The target is a diguanylate cyclase from Acinetobacter.

Target sequence: MANQSSLAVYMIDVDYFKNYNDYYGHLKGDYILKTLVQTIQQILPENGFLARYGGEEFAVLLADISWQEAKAFAEQLCEVIRQLNLEHANRGDDKTWISIGVGAAIMDAEHIYKNVDRLLKTADQQLYQAKILHDSACIK

Starting nanobody, numbered sequentially: QVQLQESGGGLVQAGGSLRLSCAASGSVISRAIVTWYRQAPGKQREWVATMFSSGKTAYASSVEGRFTLSRDNAKNTVYLQMNSLKPEDTAVYYCNLFVYGTQYWGQGTQVTVSS

A model of the two together, with the target as the first chain:
């Protein structure tokens, strides 16, 4: 492990995805999830890691990243998905495109966590807030 | 396909200024996320600044207050104004553009700050 190491975790969930599947069917929903994975993989830093964490949730881990870059990356995730301009005609709000919520947390010299599980829990709490806002990133 | 052309690098004395340009083919800058990175010899590539499609900007702490992003949508160009340059800013600067689901990289422009 490198000295001065940091780890940022991003929990990602698709806004109104149940509504999407109800309207377009699960095959189209699966296609959407694959497209999101491909897009996120394109923007991952060299040492970034993307994993599927549940049915419609994804996790990204970035090592050796500054707080400022971690914040920018959280917003970038929302923007790259927004830019795909993928239709979602069955949202619960005024928008008509696929968007995501992003909850993130960073462990570094100024943000101390007992272990990775606590870091993940914080990121999940941030995701909960981001999903209330929709098309938003929350980072702590 | 989007093509990127970086320019504006060069040799400058400490305390001086340079303006880097990242010009893209097509009318894409207003929709793009544009990110500048830099890489000094023997070091890892380092994030410098990002401009989102909305125009919102974010900066690395090492350059905040000295570097400013701007864009000219008519010229399809993003600029990085670099003021109060330090020898530590010496690096090859790379422009990255994400648009239409794909990222594009420029070839880089050398910035050298002498003391």
């Amino acid at each position: 492990m490198a000295n001065q190491s940091s780890l940022a975790v991003y929990m990602i969930d698709v806004d109104y995805f149940k509504n999407y599947n109800d309207y377009y069917g699960h095959l189209k929903g699966d296609y959407i999830l694959k497209t999101l994975v491909q897009t996120i993989q394109q923007i991952l830093p060299e040492n970034g890691f993307l994993a599927r964490y549940g049915g419609e949730e994804f996790a990204v881990l970035l090592a050796d990243i500054s707080w400022q870059e971690a914040k920018a990356f959280a917003e970038q995730l929302c923007e790259v998905i927004r830019q795909l301009n993928l239709e979602h005609a069955n949202r619960g709000d005024d928008k008509t495109w696929i968007s995501i919520g992003v909850g993130a947390a960073i462990m570094d010299a100024e943000h101390i966590y007992k272990n990775v599980d606590r870091l993940l829990k914080t990121a999940d709490q941030q995701l909960y807030q981001a999903k209330i806002l929709h098309d938003s990133a929350c980072i702590k | 396909q989007v093509q990127l052309q970086e320019s504006g690098g060069g040799l400058v004395q400490a305390g001086g200024s340079l303006r880097l340009s990242c010009a893209a083919s097509g009318s894409v800058i207003s929709r793009a996320i544009v990110t500048w990175y830099r890489q000094a010899p023997g070091k890892q590539r380092e994030w410098v600044a990002t401009m989102f499609s909305s125009g919102k900007t974010a900066y690395a702490s090492s350059v905040e207050g000295r570097f400013t992003l701007s864009r000219d949508n008519a010229k399809n160009t993003v600029y990085l104004q670099m003021n109060s340059l330090k020898p530590e800013d010496t690096a090859v600067y790379y422009c990255n553009l994400f648009v239409y689901g794909t990222q594009y990289w420029g070839q880089g422009t050398q910035v050298t700050v002498s003391s």

All structures and effects on binding described here are computed predictions, not experimental measurements.

## Positions 31 and 33

The first mutant changes the binder's Arg31 to Ile and Ile33 to Val, both in CDR1. Arg31 hydrogen-bonds through its backbone to the target's Gln83, and Ile33 rests against Glu79. The modelled interaction gets much weaker. No reliable pose emerges, and the two replacements cannot be judged separately.

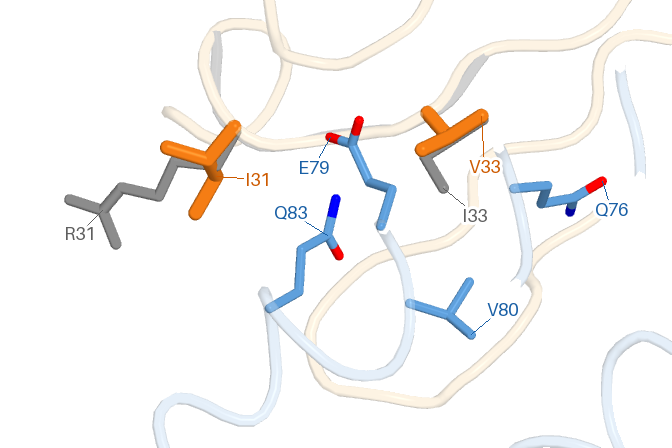
Arg31 to Ile and Ile33 to Val on the earlier pose near Gln76, Glu79, Val80 and Gln83, with old side chains gray, new ones orange and target residues blue. Throughout, dashed lines are the polar contacts of just the one model drawn; the discussion ignores those that don't recur across predictions.

## Position 31

Arg31 to Ile is now made alone, at the residue whose backbone bonds to the target's Gln83. Again the modelled interaction is far weaker, with no dependable pose. The contacts don't explain this, since isoleucine could offer the same backbone bond.

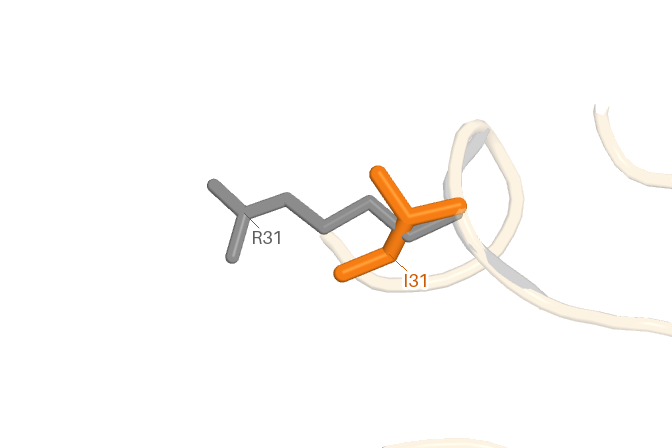
Arg31 to Ile on the earlier pose, with no target residue close enough to draw.

## Positions 52 and 53

In CDR2, Phe52 to Ile accompanies Ser53 to Asn. The phenyl ring lies against the target's Ala72, Glu75, Gln76 and Glu79, while serine holds Glu79 through backbone and side-chain hydrogen bonds. The pair greatly weakens the modelled interaction and leaves the pose uncertain. Losing the flat ring, the compact hydroxyl or both may be responsible.

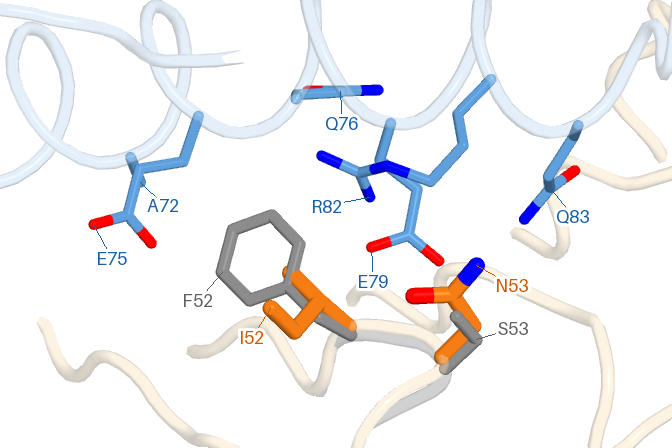
Phe52 to Ile and Ser53 to Asn on the earlier pose, near Ala72, Glu75, Gln76 and Glu79.

## Positions 53 and 59

Ser53 to Lys alters the partner of the target's Glu79, and Tyr59 to His alters a residue that grazes Gln68. A much weaker modelled interaction results, without a trustworthy pose. Lysine complements glutamate in charge but may be too long to substitute for serine, although His59 could also be at fault.

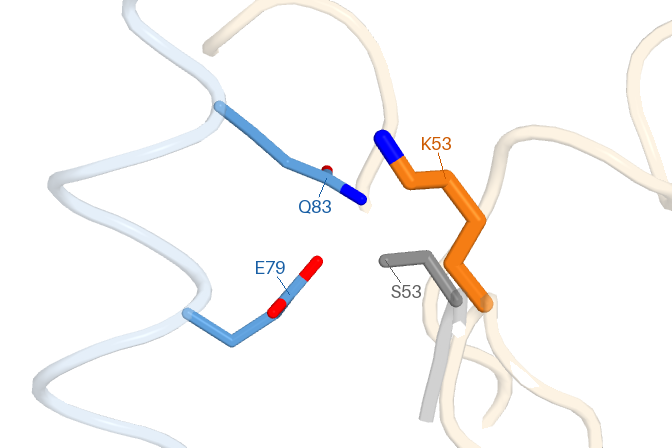
Ser53 to Lys beside Glu79 and Gln83.

## Positions 31 and 56

Arg31 to Ile returns, with Lys56 to Ser. Arg31 makes the backbone bond to the target's Gln83, and Lys56 lies against Glu75 in a salt bridge. The modelled interaction gets stronger, and this mutant replaces the starting design as the incumbent.

Ile31 keeps the backbone bond, Ser56 has no consistent contact, and the binder's Phe98 gains packing against the target's Thr39. Because Ile31 alone fares badly, Ser56 makes the difference in this background. The salt bridge is evidently dispensable, and shortening the lysine may let the binder settle differently.

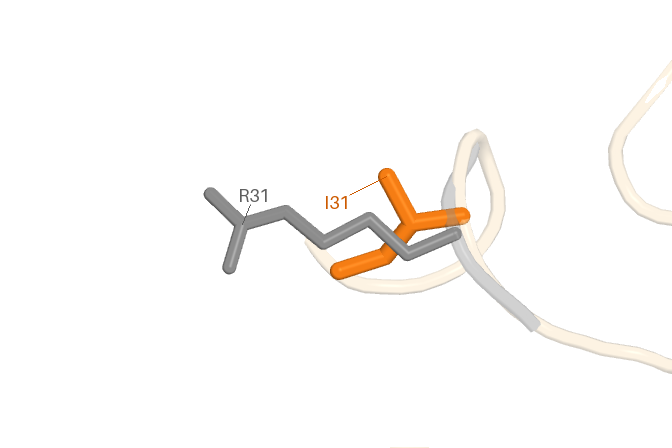
Arg31 to Ile, with no target residue within drawing range.

## Position 99

Val99 to Tyr enlarges a CDR3 residue that only brushes the target's Gln83. The modelled interaction becomes far weaker than the incumbent's. Tyrosine makes the same marginal contact, so its bulk adds no packing, and the contacts leave the loss unexplained.

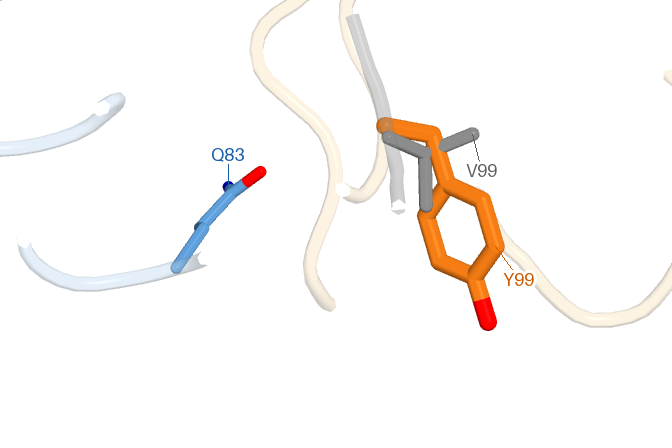
Val99 to Tyr beside Gln83.

## Tryptophan at position 52

Phe52 to Trp expands the ring lying on the target's Ala72, Glu75, Gln76 and Glu79. This sharply weakens the modelled interaction. Tryptophan loses Gln76 while retaining the others, and the binder's Ile33 picks up Val80. The larger ring probably fits this helix surface less well.

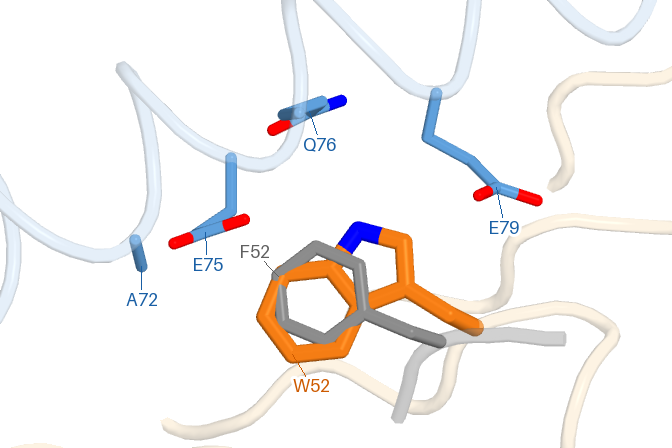
Phe52 to Trp among Ala72, Glu75, Gln76 and Glu79.

## Tyrosine at position 52

Phe52 to Tyr adds just a hydroxyl to the ring covering that same patch. The modelled interaction is much weaker. Tyrosine hydrogen-bonds to the backbone of the target's Ala72 and packs against Glu75 and Gln76, but no longer Glu79. Accommodating the hydroxyl may pull the ring out of place.

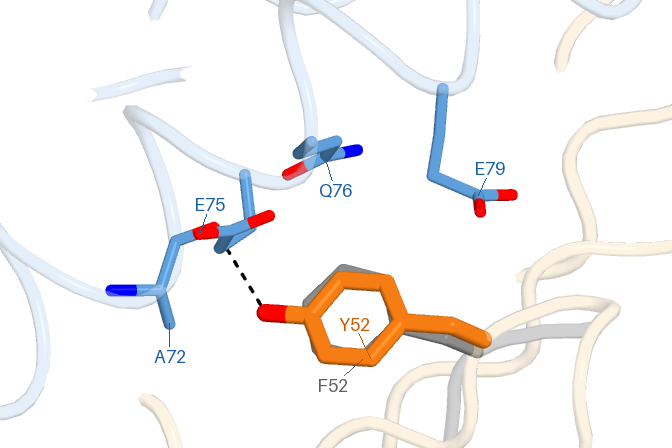
Phe52 to Tyr among Ala72, Glu75, Gln76 and Glu79.

## Positions 99 and 101

Val99 to Thr and Gly101 to Trp both fall in CDR3, where valine skims the target's Gln83 and the glycine backbone bonds to Gln42. The modelled interaction weakens severely, and no convincing pose is found. Tryptophan may crowd the target or prevent a loop shape that glycine allows, but its effect is not isolated.

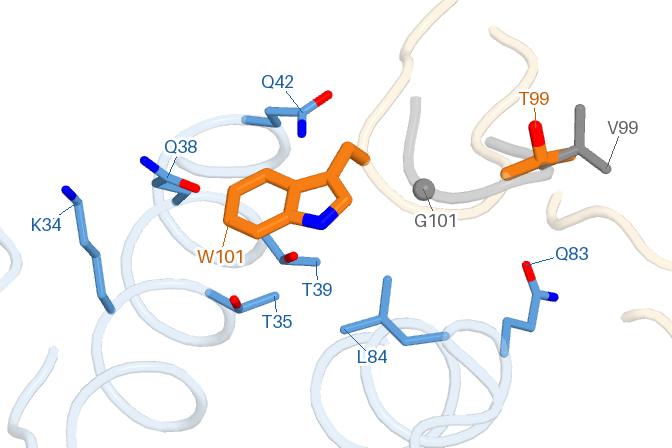
Val99 to Thr and Gly101 to Trp on the earlier pose, near Gln38, Thr39, Gln42 and Gln83.

## Positions 52 and 53 revisited

This mutant combines Phe52 to Tyr with Ser53 to Arg, changing the ring on the target's helix and the hydrogen-bond partner of Glu79. Its modelled interaction is far weaker, with an unresolved pose. Tyr52 is already costly alone, and arginine provides no rescue despite the nearby glutamates.

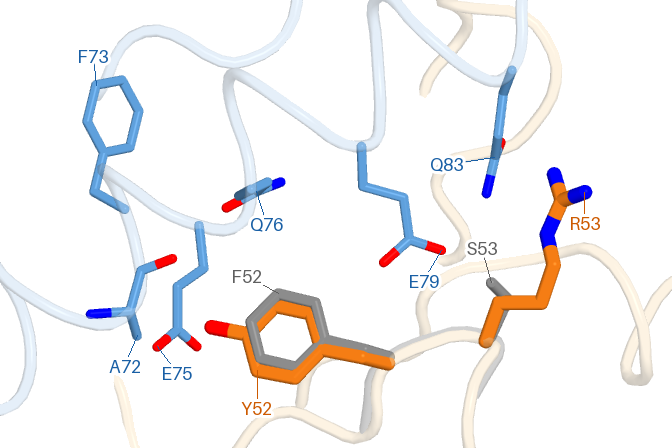
Phe52 to Tyr and Ser53 to Arg on the earlier pose, near Ala72, Glu75, Gln76 and Glu79.

## Positions 33 and 58

Ile33 to Val is paired with Ala58 to Tyr. Isoleucine packs against the target's Glu79, while alanine, in CDR2, scarcely reaches Ala72. Together they strengthen the modelled interaction, and both pass into the new incumbent.

Val33 touches Gln76 as well as Glu79, and Tyr58 spreads over Lys71, Ala72 and Glu75. The ring plausibly covers surface that alanine leaves bare, though neither replacement is tested alone.

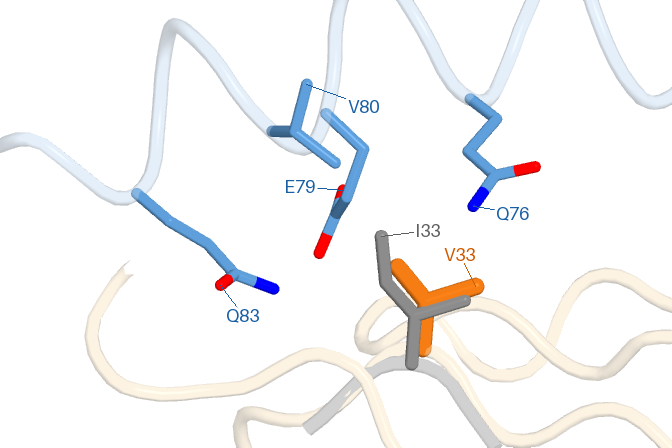
Ile33 to Val near Gln76, Glu79, Val80 and Gln83.

## Tyrosine 52 alongside tyrosine 58

Phe52 to Tyr is repeated on the new incumbent, whose phenyl ring still meets the target's Ala72, Glu75, Gln76 and Glu79. The modelled interaction gets much weaker, this time without a credible pose. The extra hydroxyl appears unsuitable in both backgrounds.

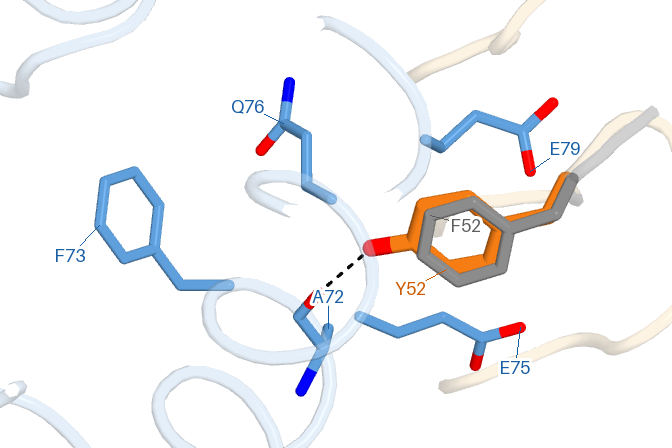
Phe52 to Tyr near Ala72, Phe73, Glu75, Gln76 and Glu79.

## Position 33

Val33 to Leu lengthens the side chain resting on the target's Gln76 and Glu79. A stronger modelled interaction makes this mutant the incumbent. Leucine keeps the same partners, and the binder's Thr50 gains a hydrogen bond to Gln76. Leucine's reach and later branch point may fit better against the nonpolar stems of these polar side chains.

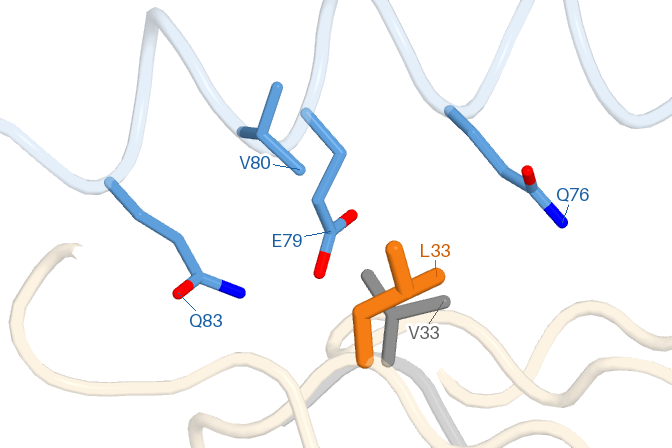
Val33 to Leu near Gln76, Glu79, Val80 and Gln83.

## Positions 100 and 101

Tyr100 to Asp comes with Gly101 to Leu. Tyrosine lightly touches the target's Gln83, and glycine supplies the backbone bond to Gln42. The modelled interaction ends up far weaker.

The binder adopts a different pose. Asp100 has no lasting contact, while Leu101 bonds backbone to backbone with the target's Ser5 and packs against Met107 and Asp108. Either replacement could have disturbed the original CDR3 fit.

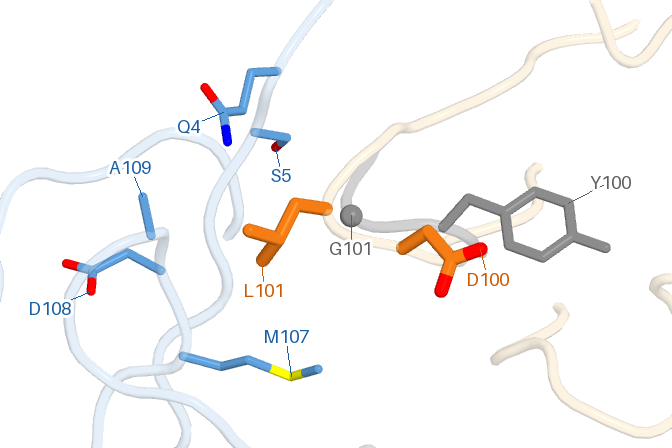
Tyr100 to Asp and Gly101 to Leu, with the old binder laid onto the new pose near Ser5, Met107 and Asp108.

## Positions 50 and 52

Thr50 to Gln joins Phe52 to Leu. Threonine hydrogen-bonds to the target's Gln76, and phenylalanine now packs against Glu75, Gln76 and Glu79. The modelled interaction gets weaker, so the incumbent stays.

Gln50 preserves the hydrogen bond, but Leu52 loses Gln76 and the binder's Tyr58 loses Glu75. Thinner packing is a likely cause, though either replacement may contribute.

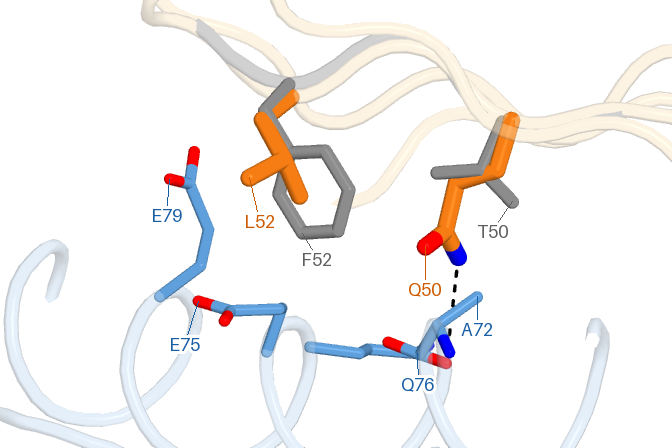
Thr50 to Gln and Phe52 to Leu near Ala72, Glu75, Gln76 and Glu79.

## Positions 33 and 58 revisited

Leu33 to Ile and Tyr58 to Phe change the residues packing against the target's Gln76 and Glu79, and against Lys71, Ala72 and Glu75, respectively. Conservative as they look, they make the modelled interaction much weaker, and no firm pose remains. Leucine's shape or tyrosine's hydroxyl may matter, but the pair cannot show which.

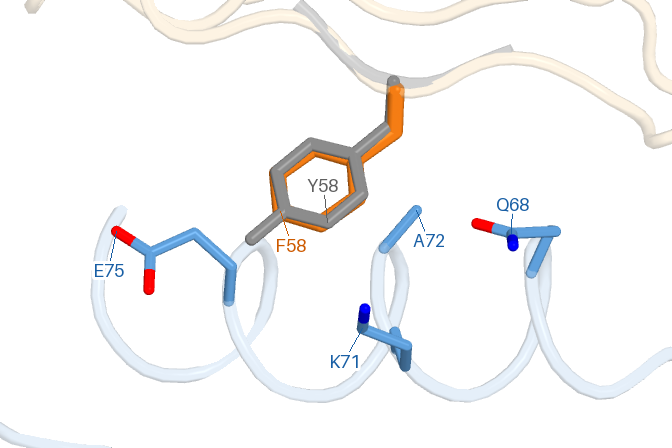
Tyr58 to Phe near Gln68, Lys71, Ala72 and Glu75.

## What the predictions favor

The best design carries Arg31 to Ile, Ile33 to Leu, Lys56 to Ser and Ala58 to Tyr. Its modelled interaction is much stronger than the starting nanobody's, and its interface is confidently predicted.

Final sequence: QVQLQESGGGLVQAGGSLRLSCAASGSVISIALVTWYRQAPGKQREWVATMFSSGSTYYASSVEGRFTLSRDNAKNTVYLQMNSLKPEDTAVYYCNLFVYGTQYWGQGTQVTVSS

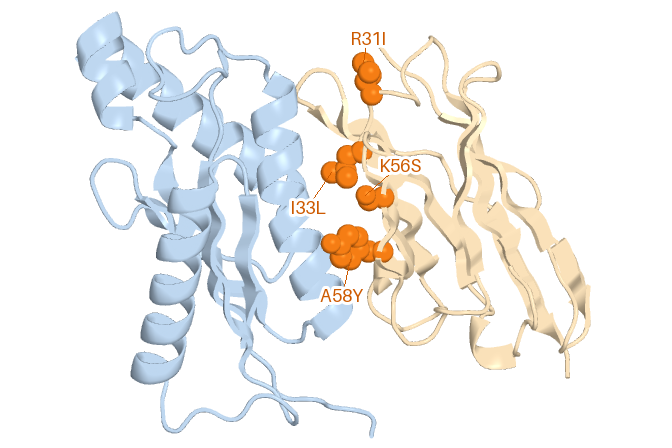
The final complex, with the target pale blue, the binder pale orange and side chains that differ from the start as orange spheres.

The predictions favor close packing along the target's helix from Gln68 to Gln83. The binder supplies it with framework Trp47, an aromatic Tyr58, an aliphatic Leu33 and Phe52, whose plain phenyl ring outperforms both tyrosine and tryptophan. Small hydroxyl side chains, Thr50 and Ser53, hydrogen-bond to the target's Gln76 and Glu79. Position 31 contributes its backbone, with isoleucine favored only alongside Ser56.

In CDR3, Phe98 covers the target's Thr39, Ile43 and Val80 and bonds through its backbone to Gln83, while Gly101, Thr102 and Gln103 hydrogen-bond to Gln42.

The predictions argue against changing Phe52 or putting tyrosine at position 99. They also favor keeping Ser53 and Gly101, though these are only replaced in combinations. Adding positive charge to meet the target's glutamates brings no predicted benefit in the mutants tried.